The target is an outer membrane beta-barrel domain protein from Pseudoalteromonas. The site lies mostly along its strands and takes in nearby loops. The binder is a 76-residue miniprotein that meets it with a strand and two helices.

Target sequence: MKITKHHFFAPLLLCGALNAQAVEFQVATGIGTQYGFLGAQLNAIEGDTKYYVSAGILGAGLGFSTAFSDDKKVAVGAAVSRFFGIFGSHTDITGLTLNYRANGFASRGWDFGIGVGYYERTENSWSSGDRFESGAALTFNVGYAF

Starting binder: DNVEIHILPGMILLKVDDDDDDDEDKAKEIVEKVIEAIINFLKKVKAIAKNGDDSDEAIEKAFIDLAKKIFDIVFN

Folding the sequences together gives this model.
Amino acid sequence: MKITKHHFFAPLLLCGALNAQAVEFQVATGIGTQYGFLGAQLNAIEGDTKYYVSAGILGAGLGFSTAFSDDKKVAVGAAVSRFFGIFGSHTDITGLTLNYRANGFASRGWDFGIGVGYYERTENSWSSGDRFESGAALTFNVGYAF
Amino acid sequence: DNVEIHILPGMILLKVDDDDDDDEDKAKEIVEKVIEAIINFLKKVKAIAKNGDDSDEAIEKAFIDLAKKIFDIVFN
Repeated sequence: MKITKHHFFAPLLLCGALNAQAVEFQVATGIGTQYGFLGAQLNAIEGDTKYYVSAGILGAGLGFSTAFSDDKKVAVGAAVSRFFGIFGSHTDITGLTLNYRANGFASRGWDFGIGVGYYERTENSWSSGDRFESGAALTFNVGYAF
Repeated sequence: DNVEIHILPGMILLKVDDDDDDDEDKAKEIVEKVIEAIINFLKKVKAIAKNGDDSDEAIEKAFIDLAKKIFDIVFN
């Protein structure tokens, strides 16, 4: 039996605290960096803030959004994502996000997102030497929350 | 144009060649204009909320206008 490296205790404590705060869970699917290119989000919504993890066919990520307007239609946040290329290349994106959802992010409906941030790409790390590039990233997302 | 624009589904990557200062300034200007457009959108959303009017249509229009402006900044 492996003793957990404190990872199991942390998730358990978070679940207990989140239950006291009436956390809602929501699943969304879509395209863009908030969905791993094409995939899904698992959202945990507590009050005015949504925390999420995402996974899709080309990548995965995590982030948060918090309501900017009282009706929760506009939210701002931040996210980190990793997208995988062929033969060991990958692109990491970190940035700020802006989302619009006509029904608010606690309700089902379409979600439209944009982001601005920074990317780092690492190419072909085992065959001919590493290449590192970086720059600005503009991201666009469309999805549907159930 | 040495600013390499890489368009992937859901992202636009602006790679700047270190050998050309003009390309770095262009990419920085694009990012600054996009950030300014986002800030102006957030100010508009806050003003709409203060008025208490039918904000759903106004916020939706403001977001569509933001998306159009970002595309204009990047591609024009």

All structures and binding effects here are computed, and only experiments could confirm them. Each step makes one or more swaps in the reference, the best binder so far.

## Step 1: H6E

Binder H6, on strand 1, only grazes target E133. True or false: H6E would outperform the reference in binding?

True, it is predicted to, and it becomes the reference. E6 forms a salt bridge with target R121, which probably outweighs sitting near the like charge of target E133.

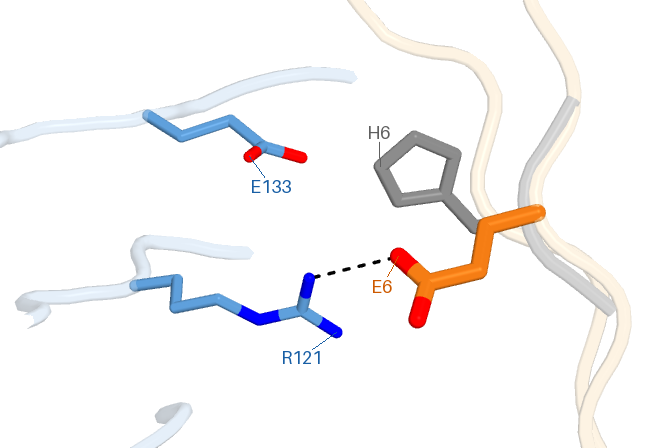
H6E beside target R121 and E133, with the old side chain gray, the new one orange and target residues blue. Each close-up shows one of several predicted models, with close polar atoms joined by dashes; the description keeps to bonds found in a majority of the models.

## Step 2: M11L/L42F/V45F

Binder M11, on strand 2, rests against target T33, F83 and I93. On helix 1, L42 meets target F68 and V76, and V45 meets target F68 and V74. Would dropping M11L/L42F/V45F mean missing a better binder?

No, drop it; predicted binding falls sharply. The variant has no reliable placement on the target. Two added rings may crowd the patch around target F68, but no single swap can be blamed.

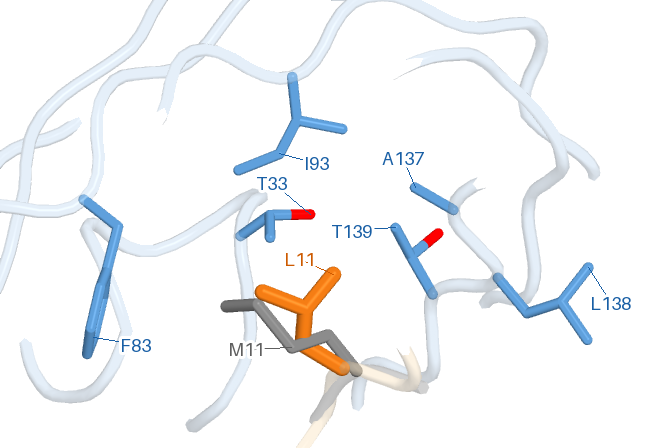
M11L with target T33, F83, I93 and A137 to T139.

## Step 3: V34T

Binder V34, on helix 1, leans on target L138. Would V34T help or hurt the interaction?

Neither, really, in the prediction, so the reference stays. T34 meets target V116 instead, and nearby contacts reshuffle. Threonine has valine's branched shape, which may make its hydroxyl tolerable.

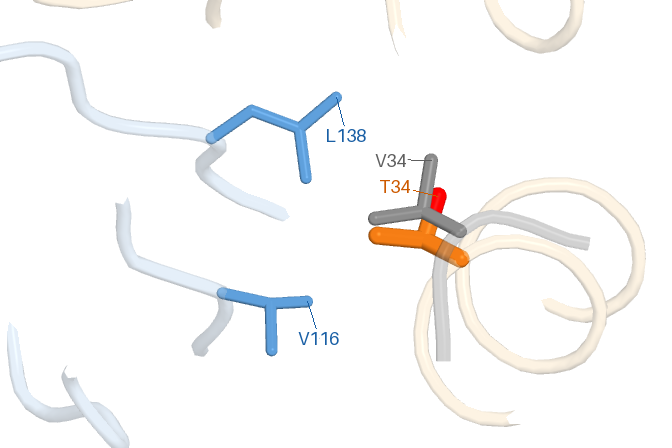
V34T with target V116 and L138.

## Step 4: L8R/K15R/D56F

Binder L8, on strand 1, brushes target R121. Loop residue K15 lies near R121 too and pairs with target E133. On helix 2, D56 forms a salt bridge with target K73, close to target D71. Does L8R/K15R/D56F outperform the reference?

No, it is expected to underperform. R15 keeps its salt bridge, but R8 puts positive charge beside target R121, and F56 gives up the K73 pairing for glancing contacts. Either could contribute.

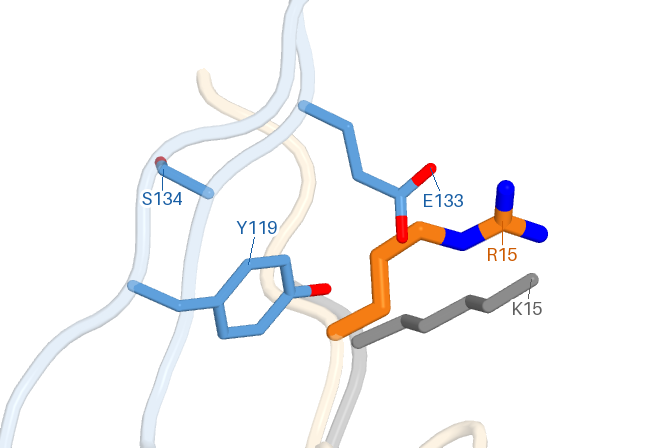
K15R with target Y119, E133 and S134.

## Step 5: I35F/E60D

Binder I35, on helix 1, lightly touches target V116, and E60, on helix 2, lies against target Y100. True or false: I35F/E60D would beat the reference?

False, it is predicted to bind less well. D60 gains a salt bridge with target K73 and a hydrogen bond to Y100, but F35 only skims target L96, and binder L66 loses target I114. Poorer hydrophobic packing may outweigh the polar gains.

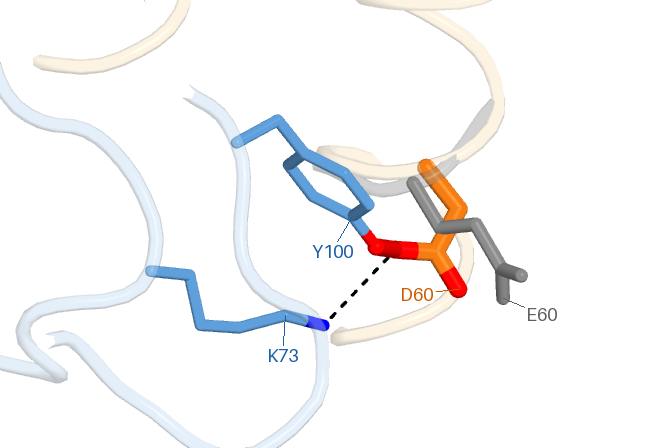
E60D with target K73 and Y100.

## Step 6: I5K/A49E

Neither binder I5, on strand 1, nor A49, on helix 1, holds a lasting contact with the target. Would skipping I5K/A49E mean missing a better binder?

Yes, keep it; computed binding improves, and this is the new reference. K5 stays clear of the target, while E49 reaches target S69 and D70 and hydrogen-bonds to the D70 backbone. That may help despite the negative charges of target D70 and D71, but neither swap is tested alone.

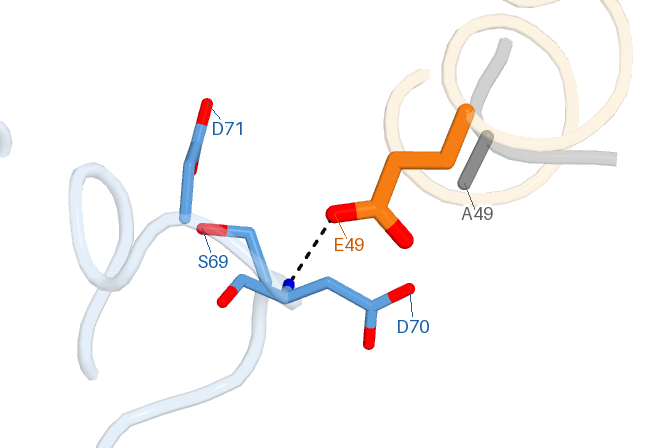
A49E with target S69, D70 and D71.

## Step 7: I12V

Binder I12, on strand 2, makes a backbone hydrogen bond with target L138, and its side chain touches target F140. Would I12V help or hurt?

Neither, by the prediction, and it is set aside. V12 loses F140 but keeps the backbone bond, which probably matters more. Binder M11 trades target T33 for T139.

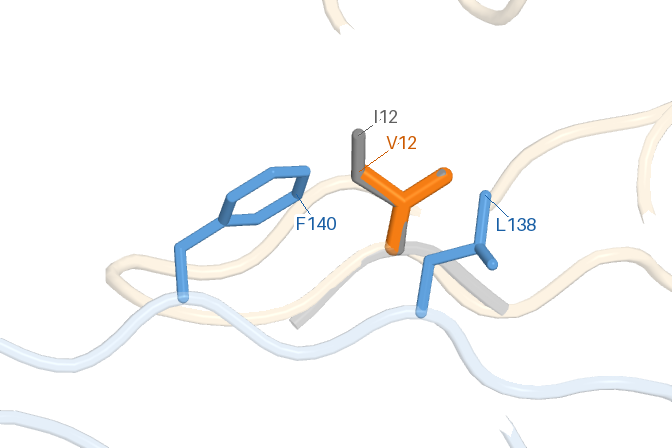
I12V with target L138 and F140.

## Step 8: G10F/I12V

Binder G10, in the loop before strand 2, bonds backbone to backbone with target F140, which I12 also touches. Does G10F/I12V outperform the reference?

No, modelled binding is weaker, although both positions keep their backbone bonds and F10 adds contact with target I31, G32 and F140. Since I12V alone ties, G10F is the likely cause. The loop may need a backbone shape that glycine adopts most easily.

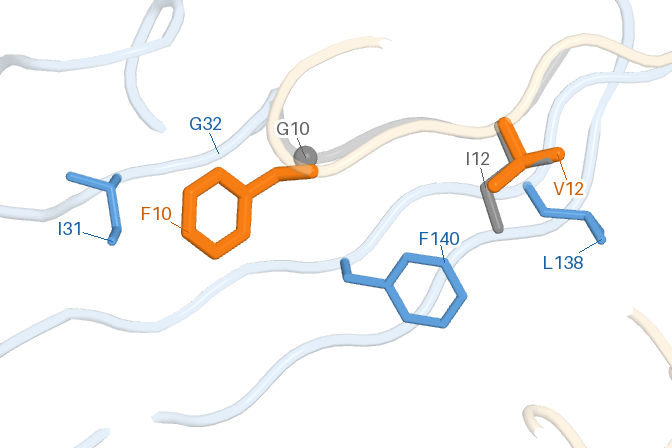
G10F and I12V with target I31, G32, L138 and F140.

## Step 9: E36Q

Binder E36, on helix 1, has no regular partner on the target. True or false: E36Q would outperform the reference?

False, the two are predicted to tie. Q36 also stays out of the interface, so the lost charge seems unimportant.

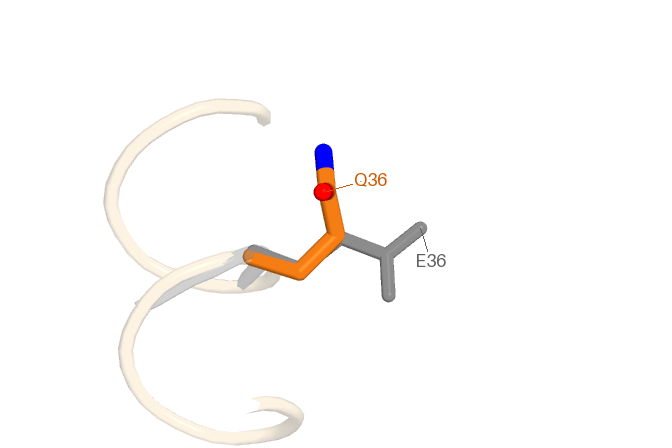
E36Q, with no target residue close enough to draw.

## Step 10: D1G/I12V/D18P

Binder loop residues D1 and D18 sit apart from the target, while I12 meets target L138 and F140. Would leaving out D1G/I12V/D18P mean missing a better binder?

Yes, it is predicted to bind better and becomes the reference. V12 keeps its backbone bond, binder M11 gains target T139, and G1 and P18 make no lasting contact. The contacts don't explain the gain. Since I12V alone ties, the loop swaps probably contribute, perhaps by trimming negative charge or stiffening a loop.

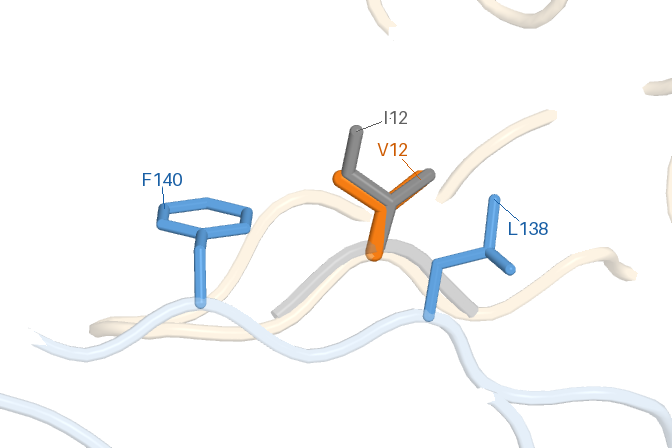
I12V with target L138 and F140.

## Step 11: D23T/A58K

Binder D23, on helix 1, and A58, on helix 2, both lie outside the interface. Would D23T/A58K help or hurt?

Neither, really; expected binding holds level and the reference stays. Neither new side chain engages the target, so the added net positive charge apparently matters little.

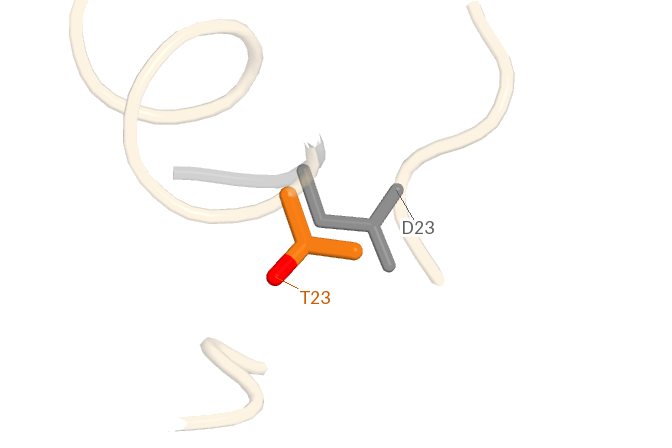
D23T, with no target residue near enough to show.

## Step 12: E36Q/N40D

Binder E36 and N40, a turn apart on helix 1, keep no contact with the target. Does E36Q/N40D outperform the reference?

No, they perform alike in the prediction. The pair moves a negative charge along the helix, where it still finds no target partner.

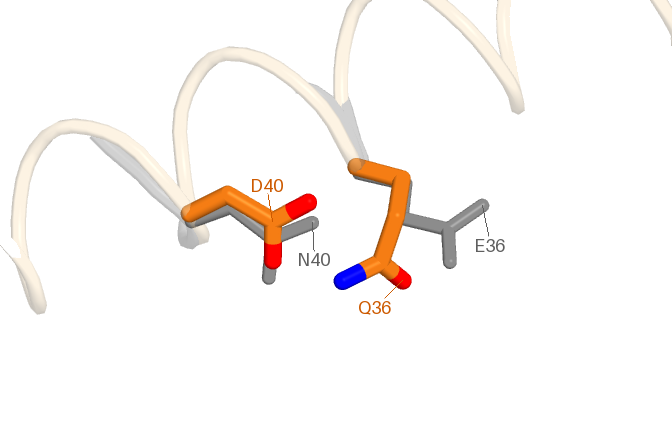
E36Q and N40D, with no target residue in drawing range.

## Step 13: L13Y

Binder L13, on strand 2, sits against target Y119 and A137. True or false: L13Y would bind better than the reference?

False, it is predicted to underperform. Y13 keeps those partners and reaches target T91 and I93, but binder M11 loses target F83, I93 and T139. The larger ring appears to push its strand neighbour out of place.

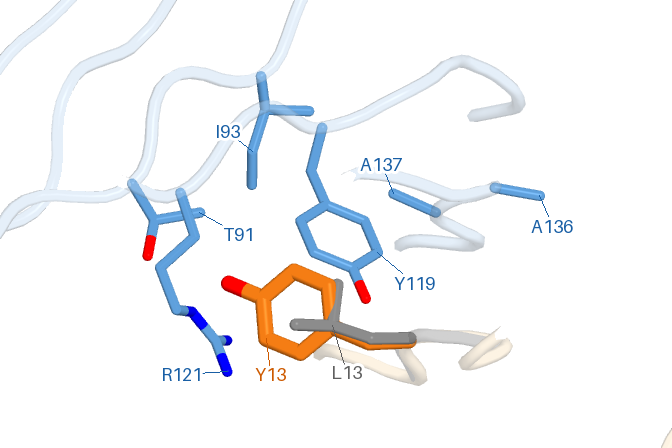
L13Y with target T91, I93, Y119, R121, A136 and A137.

## Step 14: A58K

Binder A58, on helix 2, has no persistent target contact. Would discarding A58K on its own mean missing a better binder?

No, computed binding is about the same. K58 doesn't engage the target either, in keeping with step 11.

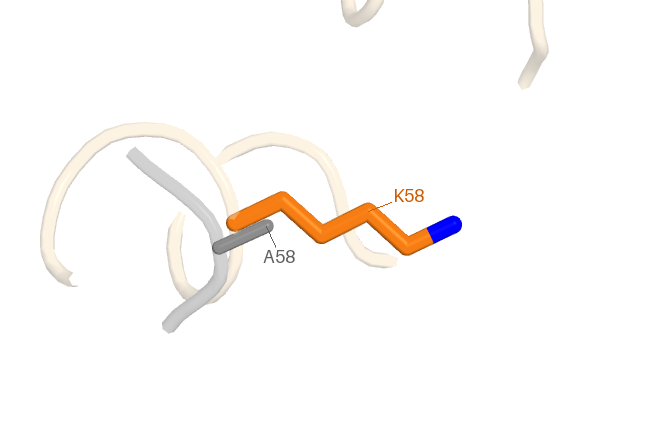
A58K, with no target residue close enough to appear.

## Step 15: V74S

The binder's own V74, near the end of helix 2, touches target L138. Would V74S help or hurt?

Neither, as modelled, so valine stays. S74 and binder F75 now meet target F140, while binder I35 loses target V116. These gains and losses may cancel.

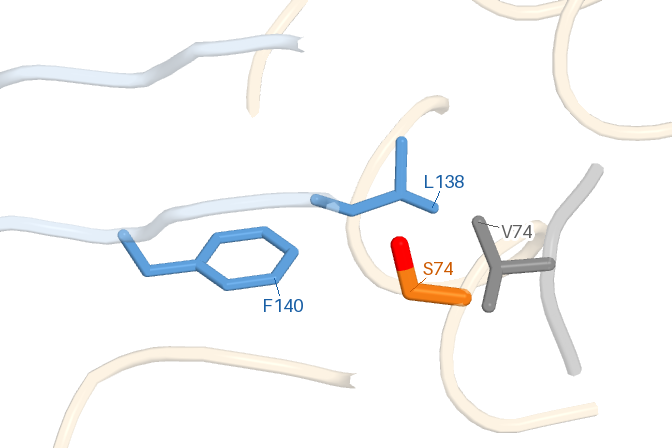
Binder V74S with target L138 and F140.

## Step 16: D23T/K44E/S55V

Binder D23 and K44, on helix 1, and S55, on helix 2, all lack stable target contacts. Does D23T/K44E/S55V outperform the reference?

No, the prediction puts them level. V55 just grazes target D71, and the other two remain uninvolved, so even a charge reversal seems tolerated here.

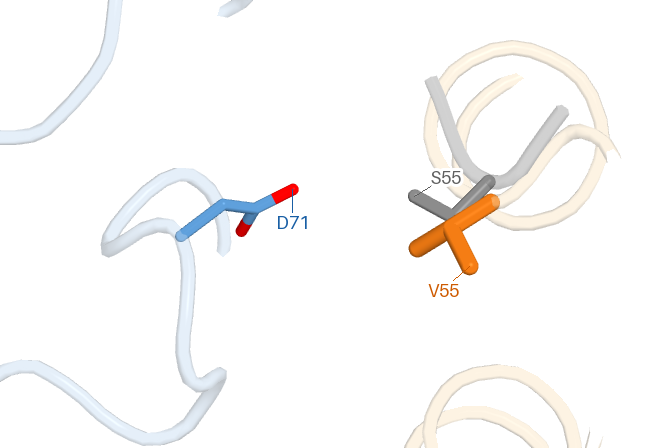
S55V with target D71.

## Step 17: D23T/I35L/E49S

Along binder helix 1, D23 is clear of the target, I35 meets target V116, and E49 lies against target S69 and D70, bonding to the D70 backbone. True or false: D23T/I35L/E49S would beat the reference?

False, a tie is predicted. L35 keeps V116, while S49 loses the hydrogen bond along with the like-charge clash. Binder K46 loses its bond to the target F68 backbone, and binder V16 gains a backbone bond with target S134. Such trades may balance, so E49 looks replaceable in this combination.

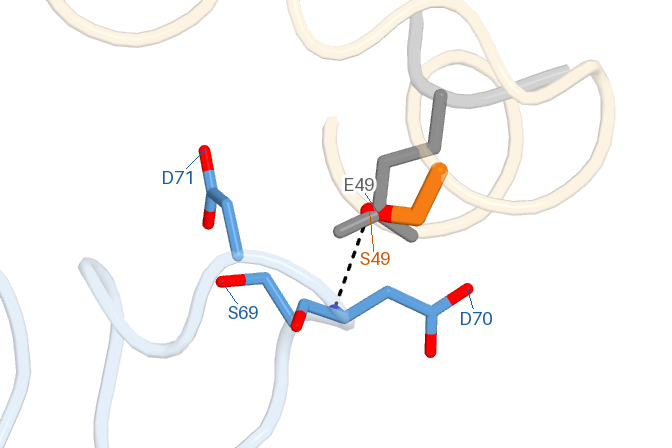
E49S with target S69, D70 and D71.

## Step 18: P9L/L14Q/F63Y

Binder loop residue P9 skims target F37. L14, on strand 2, touches target A136 and bonds to its backbone. F63, on helix 2, rests against target Y100 and F112. Would dropping P9L/L14Q/F63Y mean missing a better binder?

No, drop it; predicted binding declines. L9 meets target I31 and F37, and Y63 hydrogen-bonds to the backbone of target L98, F112 and I114. However, Q14 retains only its backbone bond, and binder M11 again loses target F83, I93 and T139. Disturbed packing along strand 2 is a plausible cause, though the swaps can't be separated.

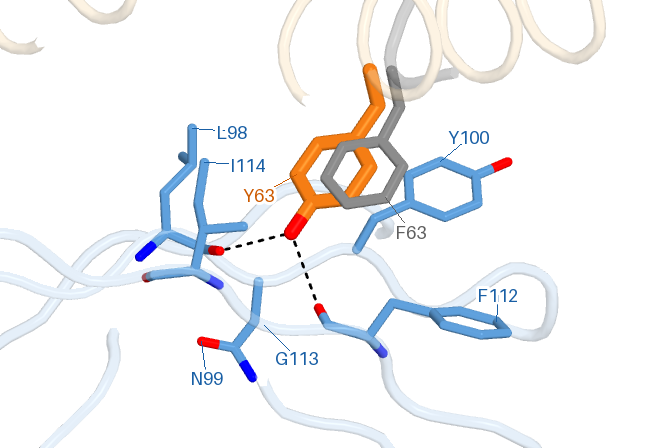
F63Y with target L98 to Y100 and F112 to I114.

## What this target wants

The best design overall comes from step 10 and carries D1G/I5K/H6E/I12V/D18P/A49E. It is predicted to bind far better than the start, with a confidently modelled interface.

Final binder: GNVEKEILPGMVLLKVDPDDDDDEDKAKEIVEKVIEAIINFLKKVKAIEKNGDDSDEAIEKAFIDLAKKIFDIVFN

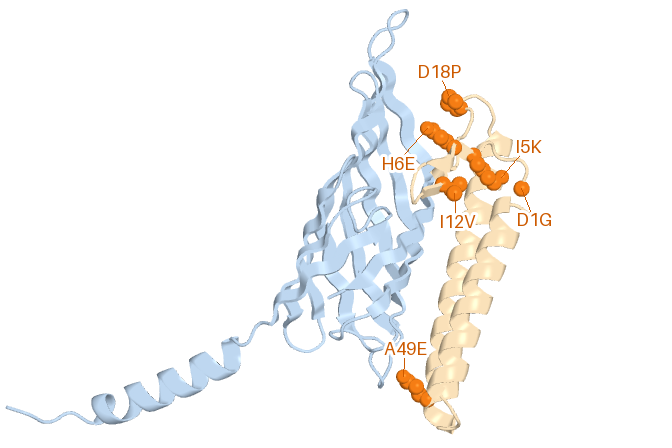
The final complex, with the target pale blue, the binder pale orange and side chains that differ from the start as orange spheres.

The predictions favor a binder strand paired with the target's, through backbone bonds from binder positions 10, 12 and 14 to target F140, L138 and A136. They favor glycine at 10 and accept valine or isoleucine at 12. Moderately sized hydrophobic side chains suit the rest, with binder M11 against target F83, I93 and T139, and binder L13 against target Y119 and A137.

The helices supply a broad hydrophobic face. Binder F41, L42 and V45 cover target F68, V74, V76 and L98. Binder I59 and F63 meet target Y100, and binder I35, I38 and L66 meet target V116 or I114. Small polar residues are tolerated at binder positions 34 and 74.

For charges, the predictions favor glutamate at binder position 6, opposite target R121, the one gain traced to a single swap. The best design also pairs binder K15 with target E133 and binder D56 with target K73. Binder positions 23, 36, 40, 44, 55 and 58 appear permissive.

The main thing to avoid is extra bulk in the interface. Every variant that introduces an aromatic ring is predicted to bind worse, most clearly at binder positions 10 and 13, and elsewhere alongside other swaps. Arginine at binder position 8, beside target R121, is also suspect. New contacts alone don't raise predicted binding, especially when they displace existing ones.